The target is the ribosomal silencing factor RsfS from Acidobacteriota.

Target sequence: MTLDSRLATVVDAARSKKAFRIRLVDVSQIASFTDTMAFMSGGSDRQNRAIAEAIEDALKLADERPISREGEANGNWVLLDYGNLVVHVMDEETRRHYNLEGLWSTGLELELPAETHPDSEVRS

Starting minibinder sequence: SNAANNDEPNLTPEDREVVAMLIRMIFGFLKRGKISQAGFDKDMKALFKHFEVTAADLELIIEEHAKDDPDLKAALEGQVVLLRQ

Predicted structure:
């Protein structure tokens, strides 16, 4: 699938689990290993795992699996590596403390894909 | 400068755990041939600058987070040499 289609899938899955402060950053000009980083937060370690699982499940439907998954044992940070996309699911405290967005802050912030609502509204 | 604190750890154990996780991510790309050694060195330099990682910190990271991964251990031992230069 294309990168734009991947990003839409990731954002929709994250939104389905109430992820917040979702940011997409094009890092292709400043990092050697990927093109886009996605940053997002859940309110707890359990929610972070649910967000990450929703993303994995949604991409699996498109026959895409992560190259690797990393994370702290207590779930306050989950990293999903899809090659040209790296996803960080972090609680707010960890995200602000380590300022990973600052490390790649010279990247280009991308607009979020529009929410795909009609099917979720019908099914509720 | 190097002379100020390179022989002193700067990070907490929790900070070292986060740095180790980021190192493993980037090292994974090196192992899979997705980035060059030069790309890895550049990314490590940026990471170490951002977190203010000293050579002492990296030695602790090796002991705490890389001792059971010989390839990662060897790669980080090379990074210690670069930091001490």

Every structure and every change in binding described here is a computed prediction, not a measurement.

The likely effect of L22T, in the binder's first helix, is that binding gets neither stronger nor weaker. The leucine rests against the target's W77 and L100, while the smaller, more polar threonine only grazes them and W104. Binder M25 picks up target W104 and binder H50 picks up target G102, which may offset the loss. The starting design remains the incumbent, the best design so far and the one the next variant is built on.

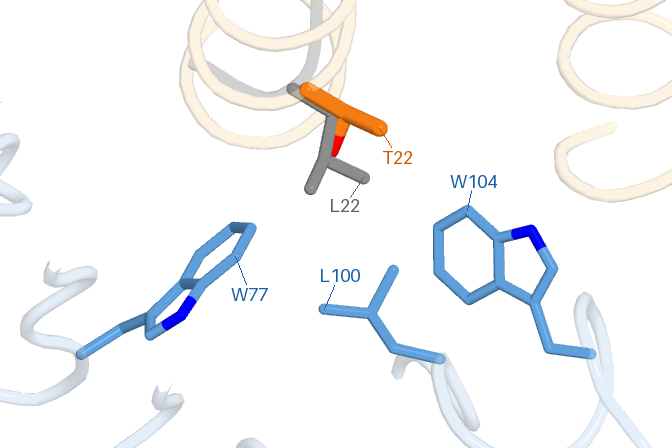
L22T, with the old side chain in gray, the new one in orange, and target residues W77, L100 and W104 in blue. The close-ups each come from a single predicted structure, whose polar contacts are dashed; the text goes by what most predictions agree on, which may be fewer bonds.

After I26L, also in the first helix, the interface is plausibly as stable as before. Isoleucine and leucine both lie against the target's F33. They are equally large and similarly greasy, so the ring seems indifferent to where the side chain branches. The incumbent keeps I26.

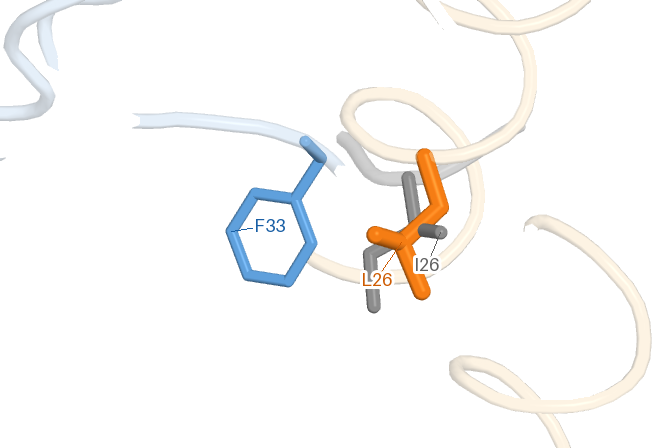
I26L beside the target's F33.

In the K34L variant, the predicted bond with the target is about as strong as in the incumbent. This binder loop lysine only brushes the target's S32, and leucine finds no lasting contact. Removing a charge so peripheral to the interface appears to matter little, and the substitution is not kept.

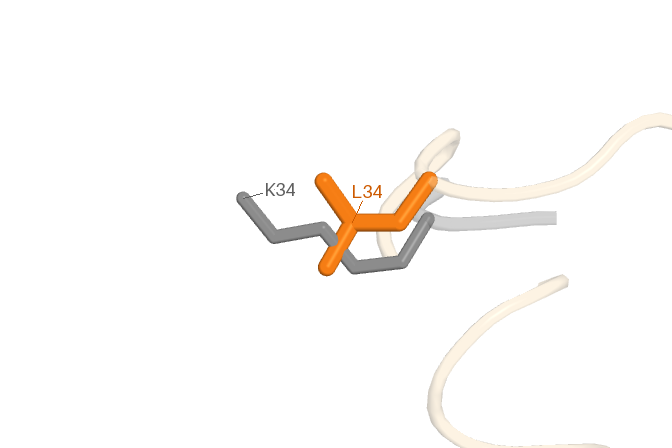
K34L, with no target residue near enough to be drawn.

Modelling A46T, in the binder's second helix, suggests essentially unchanged binding. Alanine sits just within reach of the target's L103, and threonine's extra methyl and hydroxyl groups leave that contact as faint as before. The incumbent stands.

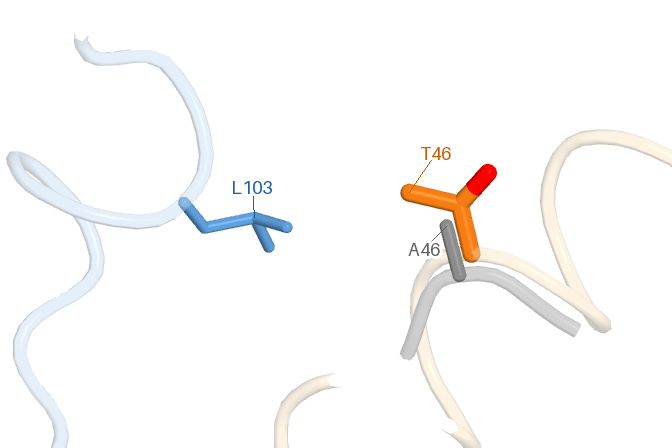
A46T near the target's L103.

The likely effect of pairing M21N with H50V is that binding gets far weaker. In the incumbent, first-helix M21 lies against the target's G71 and W77. Second-helix H50 hydrogen-bonds to the target backbone at Y98 and N99 while nestling against N99 and L103. The variant cannot be placed reliably on the target, so its contacts are unknown. Asparagine gives up hydrophobic reach and valine's side chain cannot hydrogen-bond, so either could be responsible. Both are dropped.

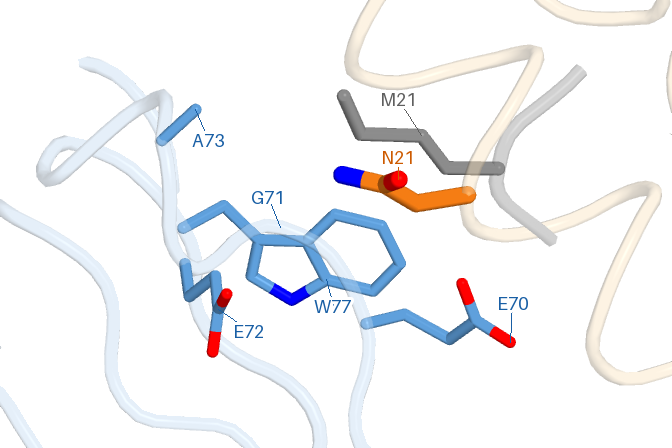
M21N with target residues E70, G71, E72, A73 and W77.

With D43M in the second helix, the interface is plausibly about as stable as it was. Aspartate hydrogen-bonds to the target's S32 and touches F33, whereas methionine keeps only the F33 contact. A nonpolar side chain beside that ring may make up for the missing hydrogen bond. The incumbent retains D43.

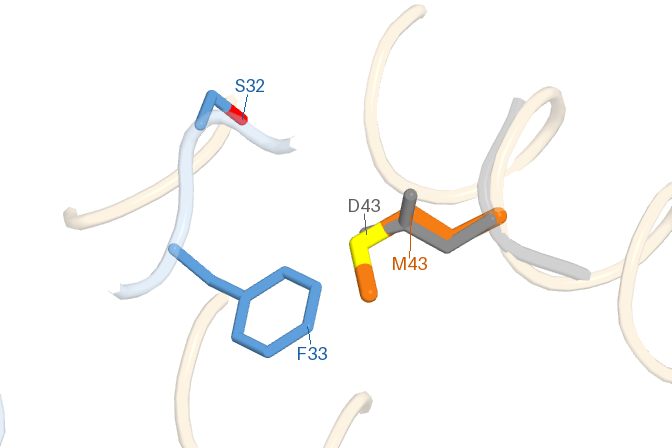
D43M next to the target's S32 and F33.

The variant combining D15E and E52K is predicted to hold the target about as firmly as the incumbent does. Lengthening the first-helix acid moves its hydrogen bond from the target's Y98 to H97 while preserving the packing against Y98, apparently an even trade. Binder loop position 52 has no persistent target contact with either charge. Neither substitution is carried forward.

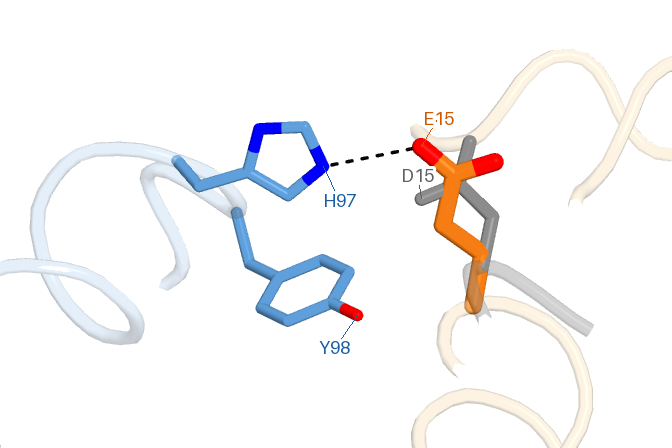
D15E with the target's H97 and Y98.

Modelling F29Q, in the first helix, suggests far better binding to the target. Phenylalanine lies against the target's F33 and the acidic D81. Glutamine still touches F33 and adds a hydrogen bond to its backbone. A reasonable inference is that this partly polar spot suits an amide better than a ring with no hydrogen-bonding group. Elsewhere, binder D43 settles against target S32 and bonds to its backbone, while binder M21 loses touch with target G71. This variant becomes the incumbent.

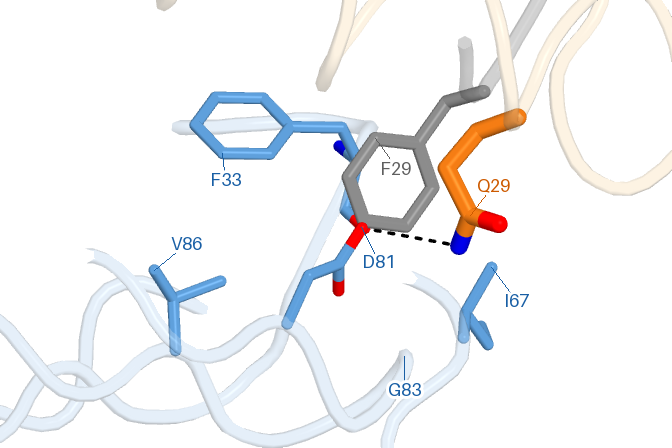
F29Q among target residues F33, I67, D81, G83 and V86.

On that new background, the predicted effect of H50Q is that binding gets much weaker. Glutamine stays against the target's L103 but loses histidine's hydrogen bonds to the Y98 and N99 backbone, along with the packing against N99. A hydrogen bond from binder D15 to target H97 also disappears. Polarity alone seems insufficient here, perhaps because the rigid histidine ring holds its nitrogens just where the target backbone can use them. H50 stays.

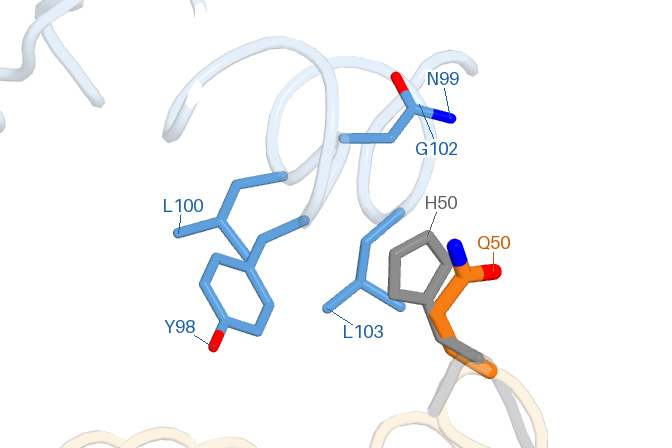
H50Q with target residues Y98, N99, L100, G102 and L103.

After D43Y and F51V together, both in the second helix, the interface is plausibly far less stable. Tyrosine preserves aspartate's bond to the target's S32 backbone and its contact with F33, and also reaches A31 and the S32 side chain. Valine loses phenylalanine's hold on the target's Y98 and L100. Meanwhile, binder Q29 switches its hydrogen bond from the target's F33 backbone to D81, and binder E17 and M21 meet target E72 and G71, respectively. The lost aromatic packing and the redirected Q29 are both candidate causes, but the two substitutions cannot be separated. Neither is kept.

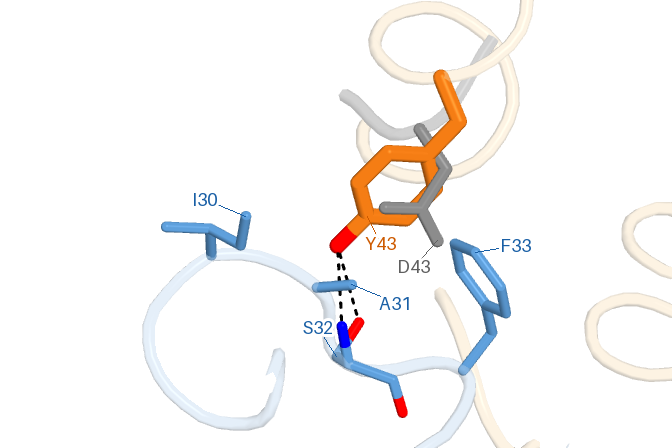
D43Y alongside target residues I30, A31, S32 and F33.

In the variant carrying I26W and H50N, the predicted bond with the target is far weaker than in the incumbent. Tryptophan retains the contact with target F33 and extends to W104. Asparagine, like glutamine before it, touches target L103 but misses the backbone hydrogen bonds. Binder E14 and E17 also end up near the like-charged target E72, while binder M21 and D43 let go of target L79 and S32, respectively. The resemblance to H50Q points toward the missing histidine, though the bulky tryptophan may contribute. The incumbent is unchanged.

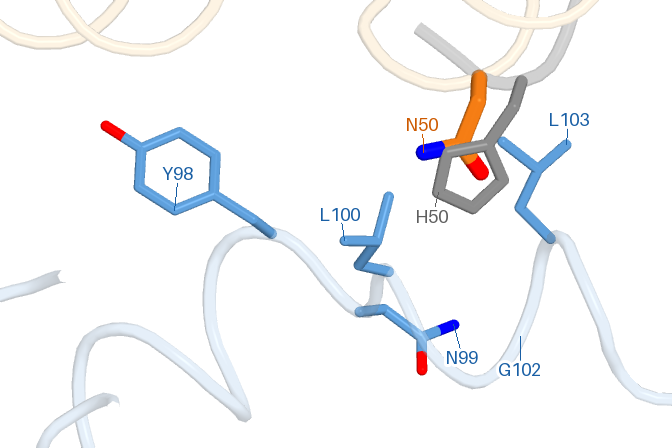
H50N with the target's Y98, N99, L100, G102 and L103.

Modelling D15T with M25P, both in the first helix, suggests better binding. Threonine replaces aspartate's hydrogen bonds to the target's H97 and Y98 with packing against Y98. Proline keeps methionine's contacts with target F33 and L79, and touches D81 instead of V86. Around them, binder R24 leans onto target E70, binder K42 bonds to the target's I30 backbone, and binder D43 reaches target A31, although binder F51 loses target L100.

Proline usually strains a helix, but here its compact ring or a small bend might let the binder seat differently. The gain belongs to the pair, and both join F29Q in the incumbent.

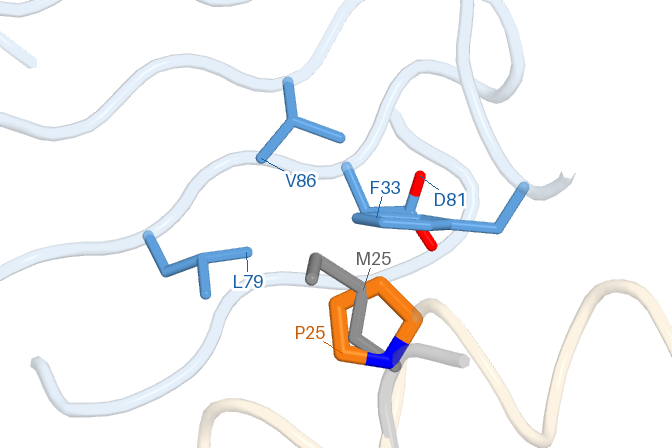
M25P among target residues F33, L79, D81 and V86.

R24H, in the first helix, is likely to leave binding neither stronger nor weaker. Arginine both lies against the target's E70 and forms a salt bridge with it. Histidine keeps the contact without the bridge, which suggests that the charge pairing is dispensable here. The incumbent keeps R24.

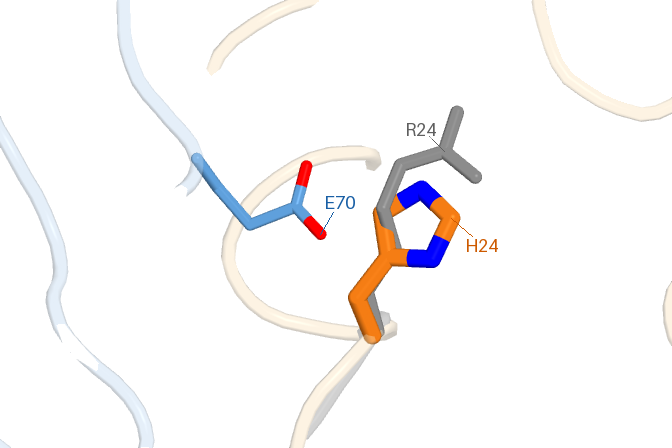
R24H beside the target's E70.

The interface after V18I and K42F is plausibly as stable as before. In the first helix, the slightly larger isoleucine meets the same target rings as valine, W77 and Y98. In the second, phenylalanine gives up lysine's hydrogen bond to the target's I30 backbone and only skims I30 and S32. That bond may be worth little, or the isoleucine may compensate. Neither substitution is adopted.

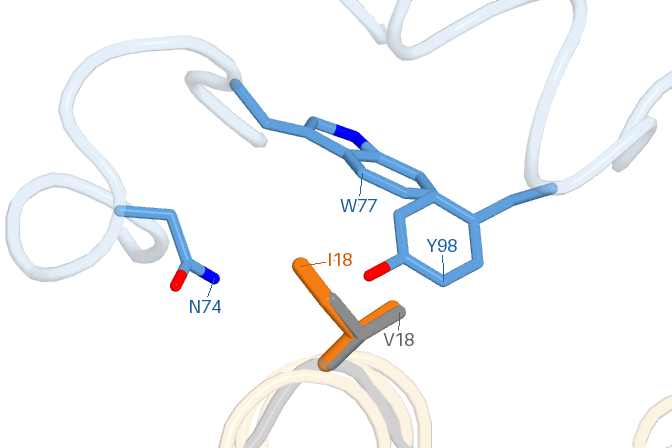
V18I with target residues N74, W77 and Y98.

The I35V variant is expected to bind about as strongly as the incumbent. Though a carbon smaller, valine at this binder loop position still covers the target's S32 and F33. The salt bridge from binder R24 to target E70 and the bond from binder K42 to the target's I30 backbone both lapse, again suggesting that neither is essential. I35 stays.

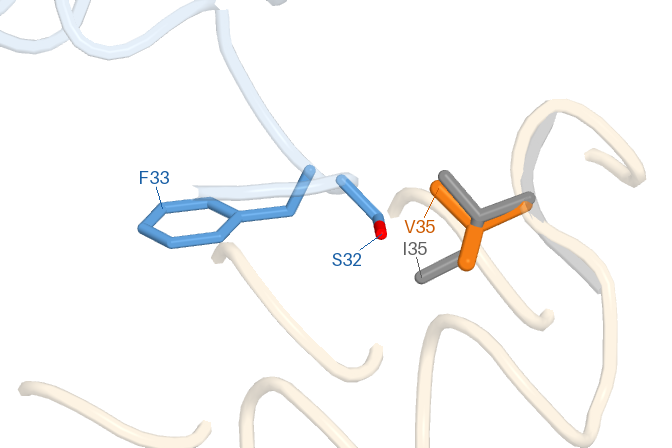
I35V next to target residues S32 and F33.

Modelling E14F together with I35R suggests poorer binding. The first-helix glutamate hardly reaches the target's Y98, whereas phenylalanine lies against both Y98 and E72. Arginine retains the loop's contacts with target S32 and F33 and adds a hydrogen bond to the S32 backbone, and binder T15 gains one to target Y98. These added contacts do not explain the decline, and neither substitution can be singled out. The pair is set aside.

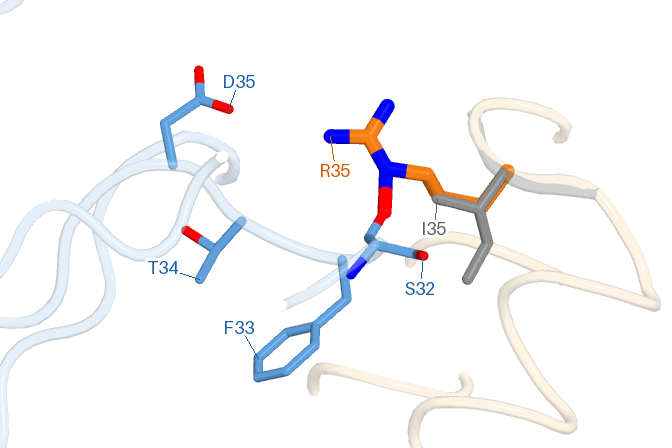
I35R with target residues S32, F33, T34 and D35.

The likely effect of R24K with P25M is that binding gets far weaker. Lysine is positive like arginine, yet loses target E70 and finds no other stable partner. The restored methionine touches target F33 and L79 and returns from D81 to V86. Binder F51 regains target L100, while binder K42 and D43 lose target I30 and A31, respectively. Reversing these shifts fits a role for proline in seating the binder, but losing E70 altogether could also matter. The incumbent stands.

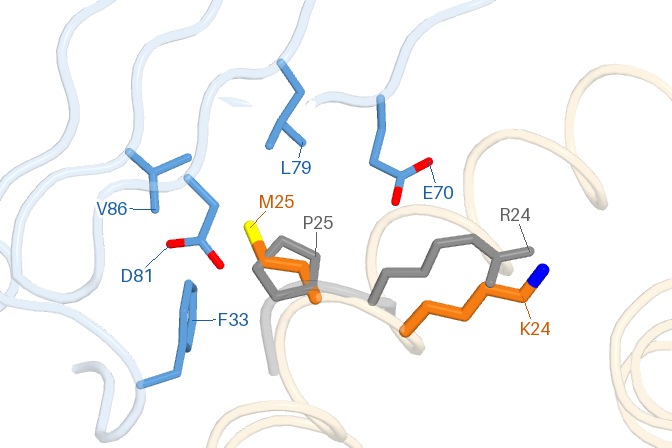
P25M and R24K with target residues F33, E70, L79, D81 and V86.

The best design overall carries D15T, M25P and F29Q. It is predicted to bind far better than the starting design, and its interface is modelled with confidence.

Final sequence: SNAANNDEPNLTPETREVVAMLIRPIFGQLKRGKISQAGFDKDMKALFKHFEVTAADLELIIEEHAKDDPDLKAALEGQVVLLRQ

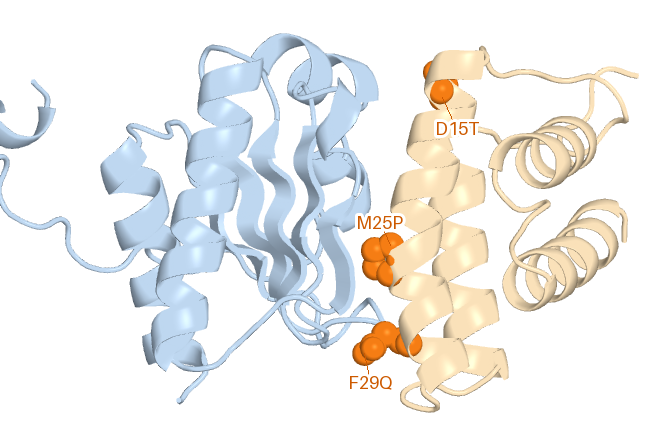
The whole final complex, with the target in pale blue, the binder in pale orange, and side chains that differ from the start as orange spheres.

For RsfS, the predictions favor a binder that covers hydrophobic side chains while hydrogen-bonding to the loop backbone beside them. The clearest preferences are glutamine at binder position 29, bonding to the target's F33 backbone, and histidine at 50, bonding to the target backbone at Y98 and N99. Each is supported by a single substitution with a large predicted effect. Threonine at 15 and proline at 25 are favored as a pair, the first against target Y98 and the second against target F33, L79 and D81.

Nonpolar side chains supply much of the remaining interface. Binder V18, M21 and L22 gather around target W77, binder I26 and I35 flank target F33, and binder F51 meets target Y98. Modest changes at 18, 22, 26 and 35 are tolerated. Position 24 accepts arginine or histidine, both in contact with target E70, and position 43 accepts aspartate or, on the starting background, methionine beside target F33. The substitutions tried at binder positions 34, 42, 46 and 52 make little predicted difference.

The predictions argue against replacing H50, even with another polar residue. They also disfavor the variants containing M21N, I26W, D43Y with F51V, E14F with I35R, or R24K with P25M, although none of those substitutions is tested alone. Extra contacts are no guarantee of better predicted binding, so the favored course is to preserve the backbone hydrogen bonds of binder Q29 and H50 and the packing around them.